Designing an antibody against the divalent-cation tolerance protein CutA from Aliikangiella

Picture a single glutamate on a loop of the target, with a tyrosine just before it and a valine just after. In the starting model, three residues of the antibody's heavy chain gather around it. What should meet such a residue, and what should surround it? The sequences let us put numbers to the question.

Target, CutA: MSHSESSDYKLCLTTVDNKSVAKEIALSLVQQKLVACVNVCSNLTSFYQWEGEIVEDREFLLLMKTSSLKIDELSAKLAEVHPYEVPEFIVLPIESGSQEYLDWISRSLE
Starting antibody, heavy and light variable domains: VH: EVQLVESGGGLVQPGGSLRLSCAASGFTVGDRNMVWVRQAPGKGLEWVAFIKHGSDETYYADTMKGRFTISRDNSKNTLYLQMNSLRAEDTAVYYCTRDFGRGKDPAVWGQGTLVTVSS VL: DIQMTQSPSSLSASVGDRVTITCSASSSVIVLYWYQQKPGKSPKPWIYRNDNLASGVPSRFSGSGSGTDFTLTISSLQPEDFATYYCQHWLNKSKTFGQGTKVEIK

Modelled complex:
């Protein structure tokens, strides 16, 4: 695994409470080459404060794999289309990965 | 109980101005996305203006460009729509709405206030 | 701005009929809402985020579709369902409604 190139690649997180919306966000991001891949994870149980109450909710987690060069545009796109008032957008560095897979991410974003 | 009550509608001449108010209860208006929507008599719904939660960020439908201003006063828990250079086609019922929230937090609509623009 | 066109503009149907209302967008839409409005009343949230029923909406209602074509379906029309239905696309900067579909007694 190459450590010298992992800072160029990012794993990003967002969540939404509807499967159809999660799918459409994922398709739009891949089609626009803002991400190489989105994994949509179902059956997330979320607990959070909202309007003075602790809410239990069912959500879908979107795991987005992309490069550092796409982050600003990805953030702007999610702010545009995401239905939440305060949508989650968390960016994590990919510390390492197989070189073939990291190269595939780069090619997918070209 | 969440409620929105619009007021300030009435008869106004073309070219005139009017300020609509929307008194909110059961939540803090500054914490939520708020929208003005109008409906001309016998016609469909048309969004007018939107003010984003927690900021002064505002957006307007293209047809309102430069004539209408959405604002709020958090100390009075009230949303406003300032309407200038009014035209006959602005005649409508104006609804104050709180946008959909996270989870099962539905949009909330007021009862509307009628604005009639006529000589 | 995205244009939202509902079809039909009006329809007549009998109690028990299956009713389908379509909403077509001029370009792709990710998030769509439906509202019900009865004469003299404010619109009510009906279906939110494409296919979730708002609180109190009977299970005979459903939402479907993606991209540019969305559908509201009533599986067995009831007397209280005679109303006008609006679709609305949602973006952080734009919230355009369709022109509405009036459902009337046949």
């Amino acid at each position: 695994m190459s450590h010298s190139e992992s800072s160029d690649y990012k794993l990003c997180l967002t969540t939404v409470d509807n499967k159809s919306v999660a799918k459409e966000i994922a398709l739009s991001l891949v089609q626009q080459k803002l991400v190489a891949c989105v994994n949509v994870c179902s059956n997330l149980t979320s607990f959070y404060q909202w309007e003075g109450e602790i809410v239990e909710d069912r959500e879908f987690l979107l795991l987005m794999k992309t490069s550092s060069l796409k982050i600003d545009e990805l953030s702007a796109k999610l702010a545009e289309v995401h239905p939440y008032e305060v949508p989650e957008f968390i960016v994590l560095p990919i510390e390492s990965g197989s070189q073939e897979y990291l190269d595939w991410i780069s090619r997918s974003l070209e | 109980e969440v409620q929105l009550v619009e007021s300030g509608g009435g008869l106004v001449q073309p070219g005139g101005s009017l300020r609509l108010s929307c008194a909110a209860s059961g939540f803090t208006v500054g914490d939520r996305n708020m929208v003005w929507v109008r409906q001309a008599p016998g016609k469909g719904l048309e969004w007018v203006a939107f003010i984003k939660h927690g900021s002064d960020e505002t957006y307007y439908a293209d047809t309102m460009k430069g004539r209408f201003t959405i604002s709020r006063d958090n100390s009075k828990n009230t949303l406003y729509l300032q309407m200038n250079s009014l035209r006959a086609e602005d005649t409508a019922v104006y609804y104050c709405t709180r946008d959909f929230g996270r989870g099962k937090d539905p949009a909330v609509w007021g009862q509307g206030t009628l604005v009639t623009v006529s000589s | 701005d995205i244009q939202m066109t509902q079809s039909p503009s009006s329809l007549s149907a009998s109690v028990g009929d299956r009713v389908t209302i379509t909403c077509s967008a001029s370009s792709s839409v990710i998030v769509l809402y439906w509202y019900q409005q009865k004469p003299g009343k404010s619109p009510k949230p009906w279906i939110y985020r494409n296919d979730n029923l708002a609180s109190g909406v009977p299970s005979r209602f459903s939402g479907s579709g993606s991209g540019t074509d969305f559908t509201l379906t009533i599986s067995s029309l009831q007397p209280e369902d005679f109303a006008t239905y609006y679709c609305q696309h949602w973006l952080n900067k734009s919230k355009t409604f369709g022109q509405g579909t009036k459902v009337e007694i046949k």

The glutamate is target Glu85. Prefixes H: and L: mark the antibody's heavy and light chains, each numbered straight along its sequence; residues called "target" belong to CutA. The heavy chain covers target Glu85, Glu51 and Glu59 and the aromatic residues Tyr48, Trp50 and Tyr84. The light chain covers target Asp17, Asn18 and Ser20, a helix bearing Glu24, and the stretch from Glu80 to Pro83. The structures and the binding outcomes here are all computed from models, and no experiment has tested them. Each step changes the current lead, which at first is the starting antibody.

Problem: Two heavy-chain arginines face this acidic surface. What follows from the swaps H:Arg32 to Lys, in the first CDR, and H:Arg102 to Tyr, in the third?

Solution: A predicted loss, so the starting antibody remains the current lead. H:Arg32 bridges target Glu51 and Glu85; the lysine keeps only Glu51. H:Arg102 lies on target Tyr48, Trp50 and Tyr84 and pairs with Glu59. The tyrosine keeps the aromatic contacts but offers Glu59 only a hydrogen bond. Weaker charge pairing is a likely reason, though the two swaps cannot be separated.

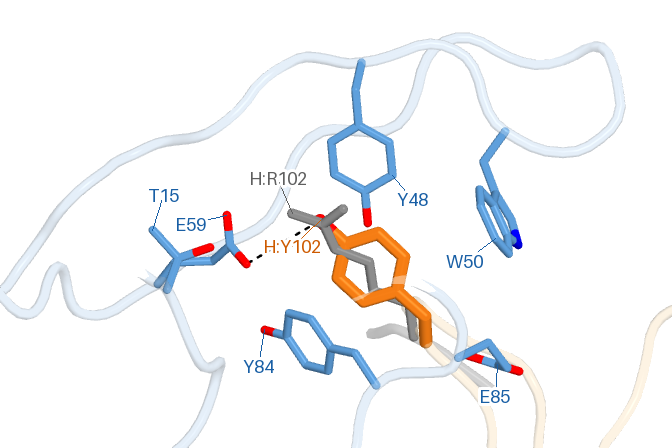
Close-up of H:Arg102 to Tyr, with the old side chain gray, the new one orange and target residues including Tyr48, Trp50, Glu59 and Tyr84 in blue. Throughout, dashed lines are the polar contacts of just the one model drawn; only those that persist from model to model count as bonds in the text.

Problem: Now consider two small changes, H:Ala107 to Gly, late in the third heavy CDR, and L:Asn52 to Ser, in the second light CDR. Do they matter?

Solution: They come out ahead in the prediction, and both join the current lead. H:107 has no steady target contact before or after. L:Asn52 only grazes target Asn18, whereas L:Ser52 hydrogen-bonds to it. A short polar side chain plausibly suits this polar neighbor, but the glycine may also contribute.

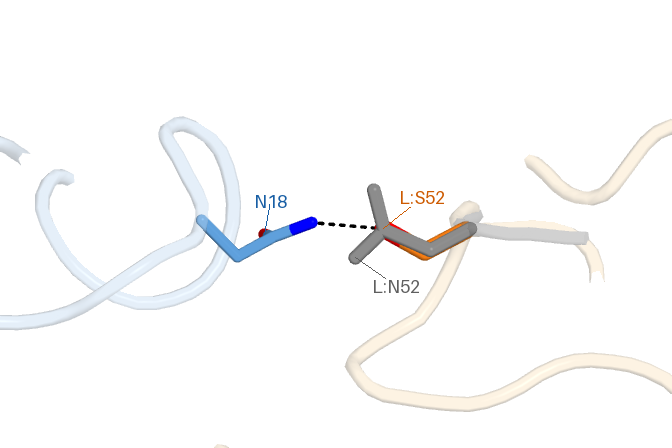
Close-up of L:Asn52 to Ser beside target Asn18.

Problem: What if H:Arg102 becomes Lys while L:Ile30, in the first light CDR, becomes Glu?

Solution: There is no real change in the prediction, and the current lead stands. H:Lys102 still touches target Tyr48 and Tyr84 but loses the salt bridge to Glu59. L:Ile30 rests on target Glu24, Ile25 and Val81; L:Glu30 keeps these and adds a hydrogen bond to Ser28 and a salt bridge to Lys77. Perhaps gains on one side offset a loss on the other, since the glutamate finds a basic partner.

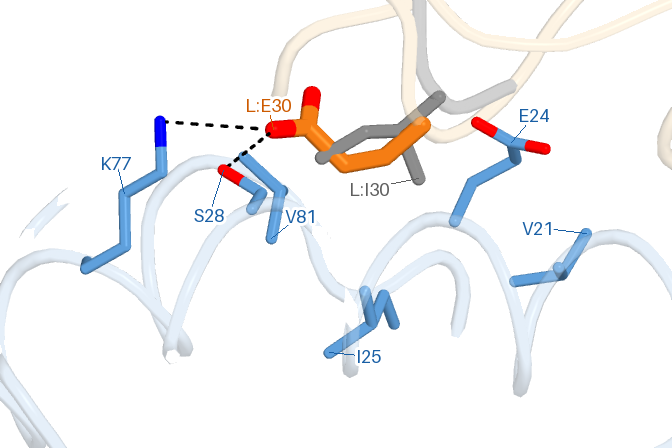
Close-up of L:Ile30 to Glu, with target residues including Glu24, Ile25, Ser28, Lys77 and Val81.

Problem: Three swaps arrive together: H:Asn33 to Lys, H:Arg102 to Met and L:Asn50 to Lys. How does the antibody fare?

Solution: A large predicted loss; none is kept. In the current lead, the backbone of H:Asn33 hydrogen-bonds to target Glu85, H:Arg102 pairs with Glu59, and L:Asn50 hydrogen-bonds to Ser20. The model settles on no reliable placement for the new version, so its contacts cannot explain the result. Methionine does remove a positive charge near Glu59, which may be part of the story.

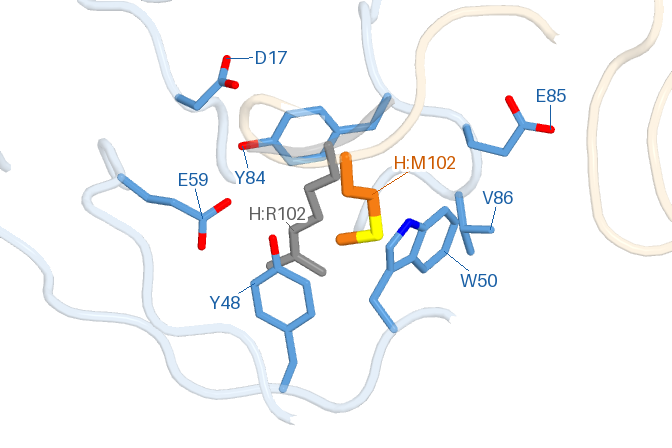
Close-up of H:Arg102 to Met, with target residues including Tyr48, Trp50, Glu59, Tyr84 and Glu85.

Problem: How much do two side chains matter when they are trimmed, H:His53 to Ser in the second heavy CDR and L:Asn92 to Gly in the third light CDR?

Solution: The prediction barely distinguishes this pair from the current lead, which is left unchanged. H:His53 hydrogen-bonds to the backbone of target Glu85; H:Ser53 loses that bond but still touches the residue. L:Asn92 and L:Gly92 both keep a backbone-to-backbone hydrogen bond with Glu80, though the glycine gives up side-chain packing. The surviving contacts may be enough.

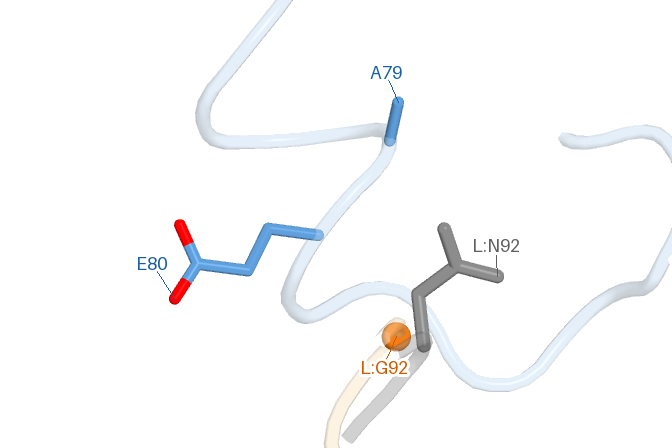
Close-up of L:Asn92 to Gly, with target Ala79 and Glu80.

Problem: Take H:Arg102 to Tyr again, now with L:Arg49 to Gln in the second light CDR and L:Leu91 to His in the third. What is the result?

Solution: The trio falls far behind in the prediction, and the current lead holds. L:Arg49 forms a salt bridge with target Asp17; L:Gln49 can only hydrogen-bond to it, while keeping its contacts with Asn18, Val21 and Pro83. H:Tyr102 loses the salt bridge to Glu59, and L:His91 loses touch with Val81. Two positive charges have left an acidic surface, a plausible reason, but the three effects are entangled.

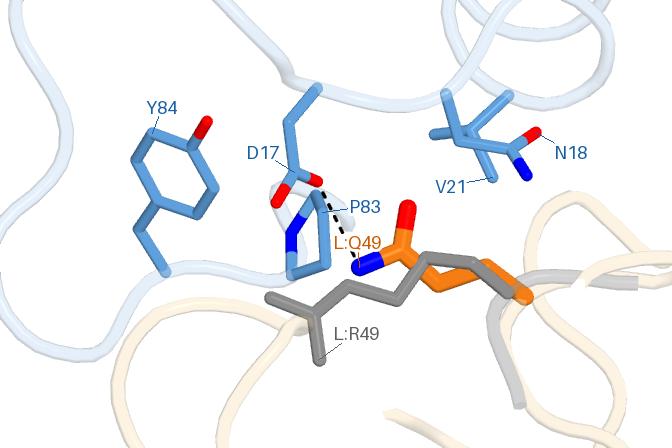
Close-up of L:Arg49 to Gln, with target residues including Asp17, Asn18, Val21 and Pro83.

Problem: Would a greasy side chain serve at the same light-chain position? The swaps are L:Arg49 to Leu and L:Leu91 to Gly.

Solution: This pair comes out behind in the prediction and is set aside. L:Leu49 still packs against target Asn18, Val21 and Pro83, but its salt bridge to Asp17 is gone. L:Gly91 scarcely reaches Glu80 and no longer meets Val81. Leucine cannot answer an acid's charge, which probably hurts; the loss at L:91 may add to it.

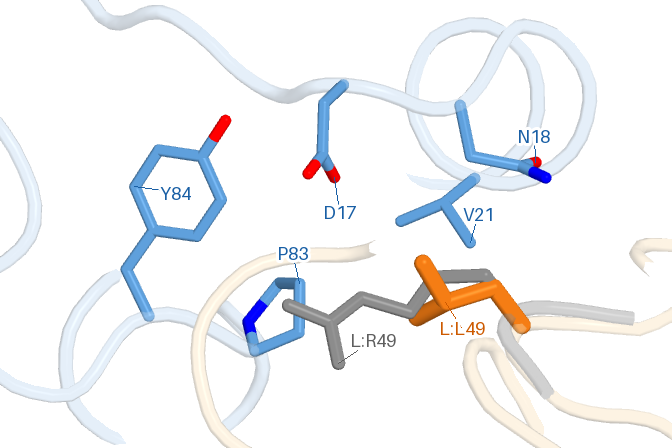
Close-up of L:Arg49 to Leu, with target residues including Asp17, Asn18, Val21 and Pro83.

Problem: Two neighbors in the third light CDR change together, L:Trp90 to Tyr and L:Leu91 to Asn. Which way does the prediction move?

Solution: It moves up, a predicted gain, and both swaps enter the current lead. L:Trp90 packs on target His82 and Pro83, contacts that L:Tyr90 does not keep. L:Asn91 stays against Glu80 but leaves Val81. Polar asparagine may suit the charged Glu80 better than leucine does, yet the contacts alone do not clearly account for the gain.

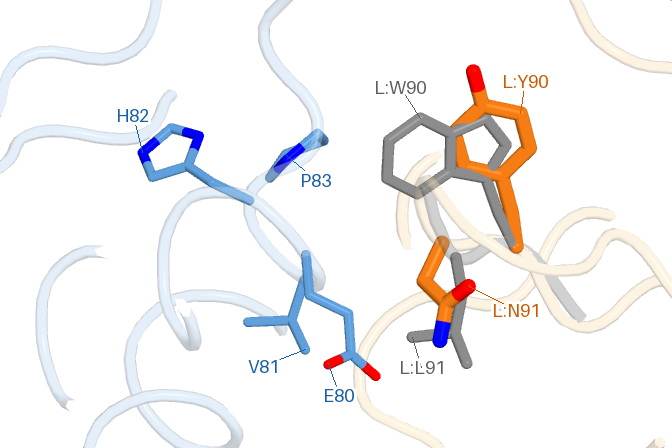
Close-up of L:Trp90 to Tyr and L:Leu91 to Asn, with target Glu80, Val81, His82 and Pro83.

Problem: What comes of adding bulk on both chains, with H:Gly101 to Ile and L:Ile30 to Tyr?

Solution: A large predicted loss, and the current lead is unchanged. Before the swaps, H:Gly101 only brushes target Trp50 and Glu85, while L:Ile30 packs on Glu24, Ile25 and Val81. Afterward the model gives no dependable placement, so no contact-based explanation is available. Isoleucine is much larger than glycine, and crowding is one possibility.

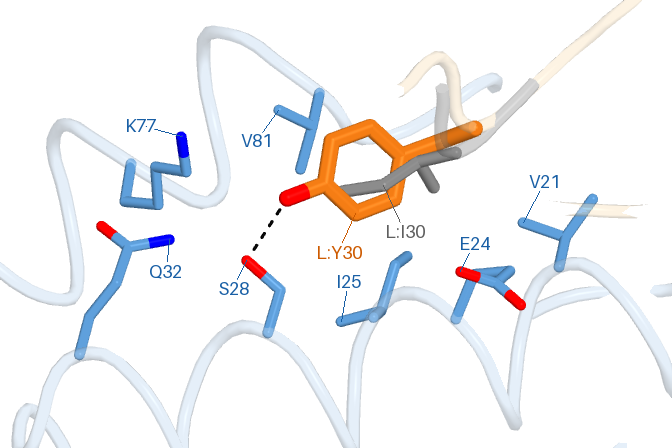
Close-up of L:Ile30 to Tyr, with target residues including Glu24, Ile25, Ser28, Lys77 and Val81.

Problem: Next come H:Val29 to Phe and H:Asp31 to Arg, in the first heavy CDR, together with L:Tyr90 to Trp, which restores the starting residue. Do they help?

Solution: The trio comes out ahead in the prediction, and all three are carried forward. L:Trp90 regains target His82 and Pro83, which L:Tyr90 does not hold. H:Phe29 has no steady target contact, and H:Arg31 just grazes Glu85, as the aspartate did. Replacing a negative charge with a positive one near that glutamate is a reasonable partial explanation. Nearby, H:Thr28 gains hydrogen bonds to Glu51 as H:Arg32 loses its bridge there.

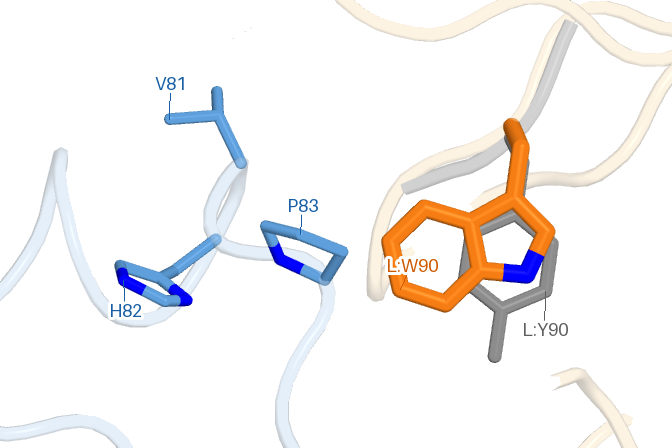
Close-up of L:Tyr90 to Trp, with target Val81, His82 and Pro83.

Problem: What do H:Phe27 to Leu and L:Ser52 to Met do?

Solution: They bring a predicted loss, so neither is adopted. L:Ser52 hydrogen-bonds to target Asn18; L:Met52 only packs against it, and a nonpolar side chain cannot replace that bond. H:27 hardly meets Glu51 either way, but nearby the backbone bonds of H:Thr28 to Glu51 and H:Asn33 to Glu85 disappear. Either swap could be responsible.

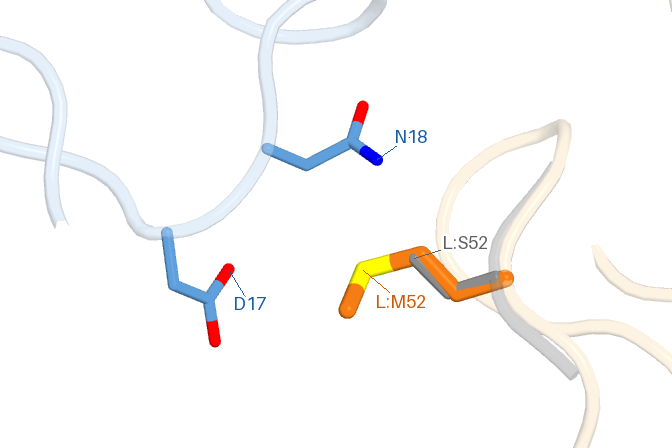
Close-up of L:Ser52 to Met, with target Asp17 and Asn18.

Problem: Three phenylalanines enter the light chain: L:Asp51 to Phe, L:Ser52 to Phe and L:Asn92 to Phe. What does the prediction say?

Solution: It puts them far behind the current lead, which stays. L:Asp51 and L:Ser52 each hydrogen-bond to target Asn18; their replacements merely pack nearby. L:Asn92 hydrogen-bonds through its side chain to the backbone of Ala79 and His82, and L:Phe92 cannot, though the backbone pairing with Glu80 survives. Lost polar contacts are the likely theme, with no way to rank the three.

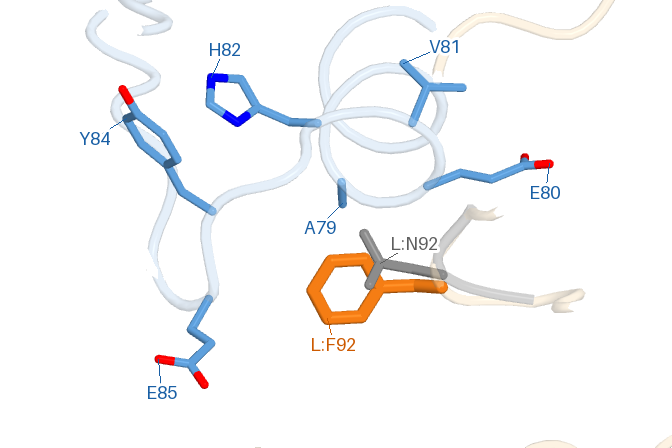
Close-up of L:Asn92 to Phe, with target residues including Ala79, Glu80, Val81 and His82.

Problem: Return to H:27, this time with H:Phe27 to His, and add H:Phe100 to Ile in the third heavy CDR. What changes?

Solution: The pair lands behind in the prediction and is dropped. Neither position does much at the interface directly: H:27 skims target Glu51 and H:100 skims Pro83, before and after. Around them, H:Asn33 loses its backbone bond to Glu85 and H:Asp105 its packing on Trp50, while H:Arg32 trades packing on Glu85 for a bridge to Glu51. The swapped residues' own contacts do not explain the loss.

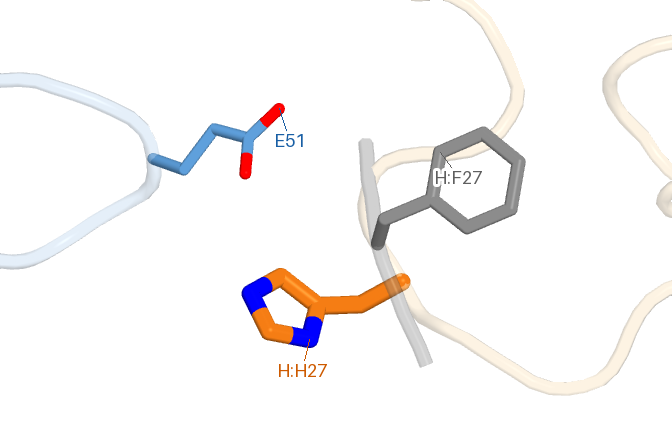
Close-up of H:Phe27 to His beside target Glu51.

Problem: Consider two larger aromatic side chains, H:Asp105 to Trp and L:Ile30 to Tyr. Does the wider reach pay?

Solution: Not here: the result is a predicted loss, and the current lead remains. H:Trp105 covers target Trp50 and also Glu51. L:Tyr30 adds contacts with Ile25, Ser28 and Lys77 and several hydrogen bonds. Meanwhile H:Asn33 and H:His53 come away from Glu85. Perhaps the added contacts do not repay that loss.

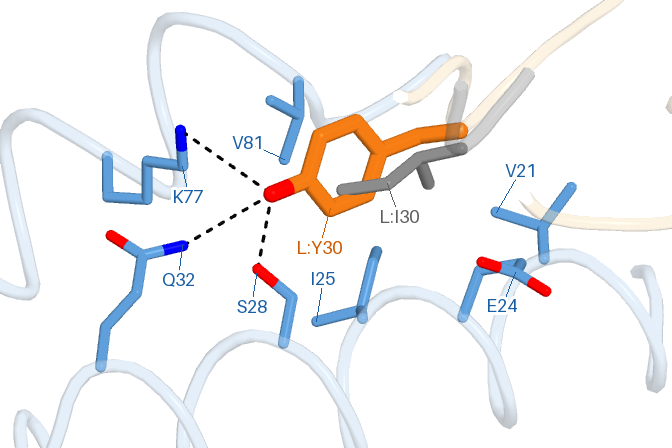
Close-up of L:Ile30 to Tyr, with target residues including Glu24, Ile25, Ser28, Gln32, Lys77 and Val81.

Problem: What about L:Ile30 to Phe alongside L:Arg49 to Tyr?

Solution: A large predicted loss, and the current lead is kept. L:Phe30 gains contacts with target Ile25, Ser28 and Lys77. L:Tyr49 still packs on Asp17, Asn18, Val21 and Pro83, but it replaces the salt bridge to Asp17 with a hydrogen bond and loses the bonds to Asn18 and the Pro83 backbone. The missing positive charge is a likely contributor, although L:30 changed too.

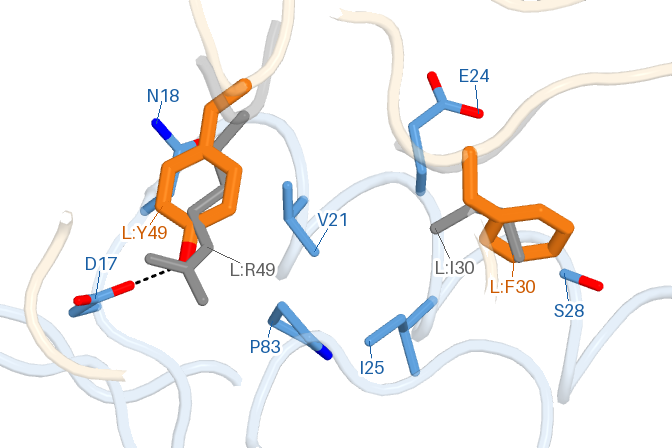
Close-up of L:Arg49 to Tyr and L:Ile30 to Phe, with target residues including Asp17, Asn18, Glu24, Ile25 and Pro83.

The best design overall is therefore the lead set by the step that restored L:Trp90. Against the starting antibody it carries H:Val29 to Phe, H:Asp31 to Arg, H:Ala107 to Gly, L:Asn52 to Ser and L:Leu91 to Asn, and its predicted advantage is large.

Best design, heavy and light variable domains: VH: EVQLVESGGGLVQPGGSLRLSCAASGFTFGRRNMVWVRQAPGKGLEWVAFIKHGSDETYYADTMKGRFTISRDNSKNTLYLQMNSLRAEDTAVYYCTRDFGRGKDPGVWGQGTLVTVSS VL: DIQMTQSPSSLSASVGDRVTITCSASSSVIVLYWYQQKPGKSPKPWIYRNDSLASGVPSRFSGSGSGTDFTLTISSLQPEDFATYYCQHWNNKSKTFGQGTKVEIK

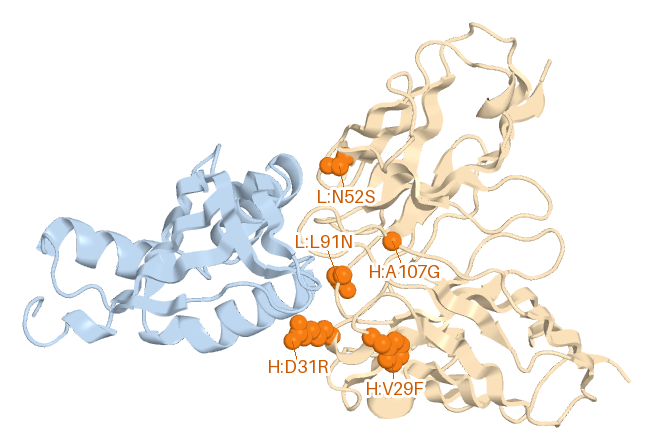
The whole final complex, with the target pale blue, the binder pale orange and the side chains that differ from the start shown as orange spheres.

What does this target want from a binder? The predictions favor positive charge facing its acids. L:Arg49 meets target Asp17, and glutamine, leucine and tyrosine there all belong to losing combinations. H:Arg102 meets Glu59; tyrosine and methionine versions fall behind, while lysine, tested beside another swap, holds level. H:Arg32 faces Glu85, and H:Asn33 supports it through a backbone bond.

Around target Asn18, they favor small or polar side chains: L:Ser52 with L:Asp51 beside it. Methionine and phenylalanine at L:52 appear only in losing sets. In the third light CDR, L:Trp90 covers His82 and Pro83, L:Asn91 suits Glu80 better than histidine or glycine seems to, and L:Asn92 tolerates glycine but not, apparently, phenylalanine.

At L:30, isoleucine remains the safest choice: glutamate holds level, while tyrosine and phenylalanine appear only in losing pairs. The predictions also advise against giving up charge for grease, or counting extra contacts as progress when the grip on Glu85 loosens. Most swaps were tried in company, so these lessons are leads to test one at a time.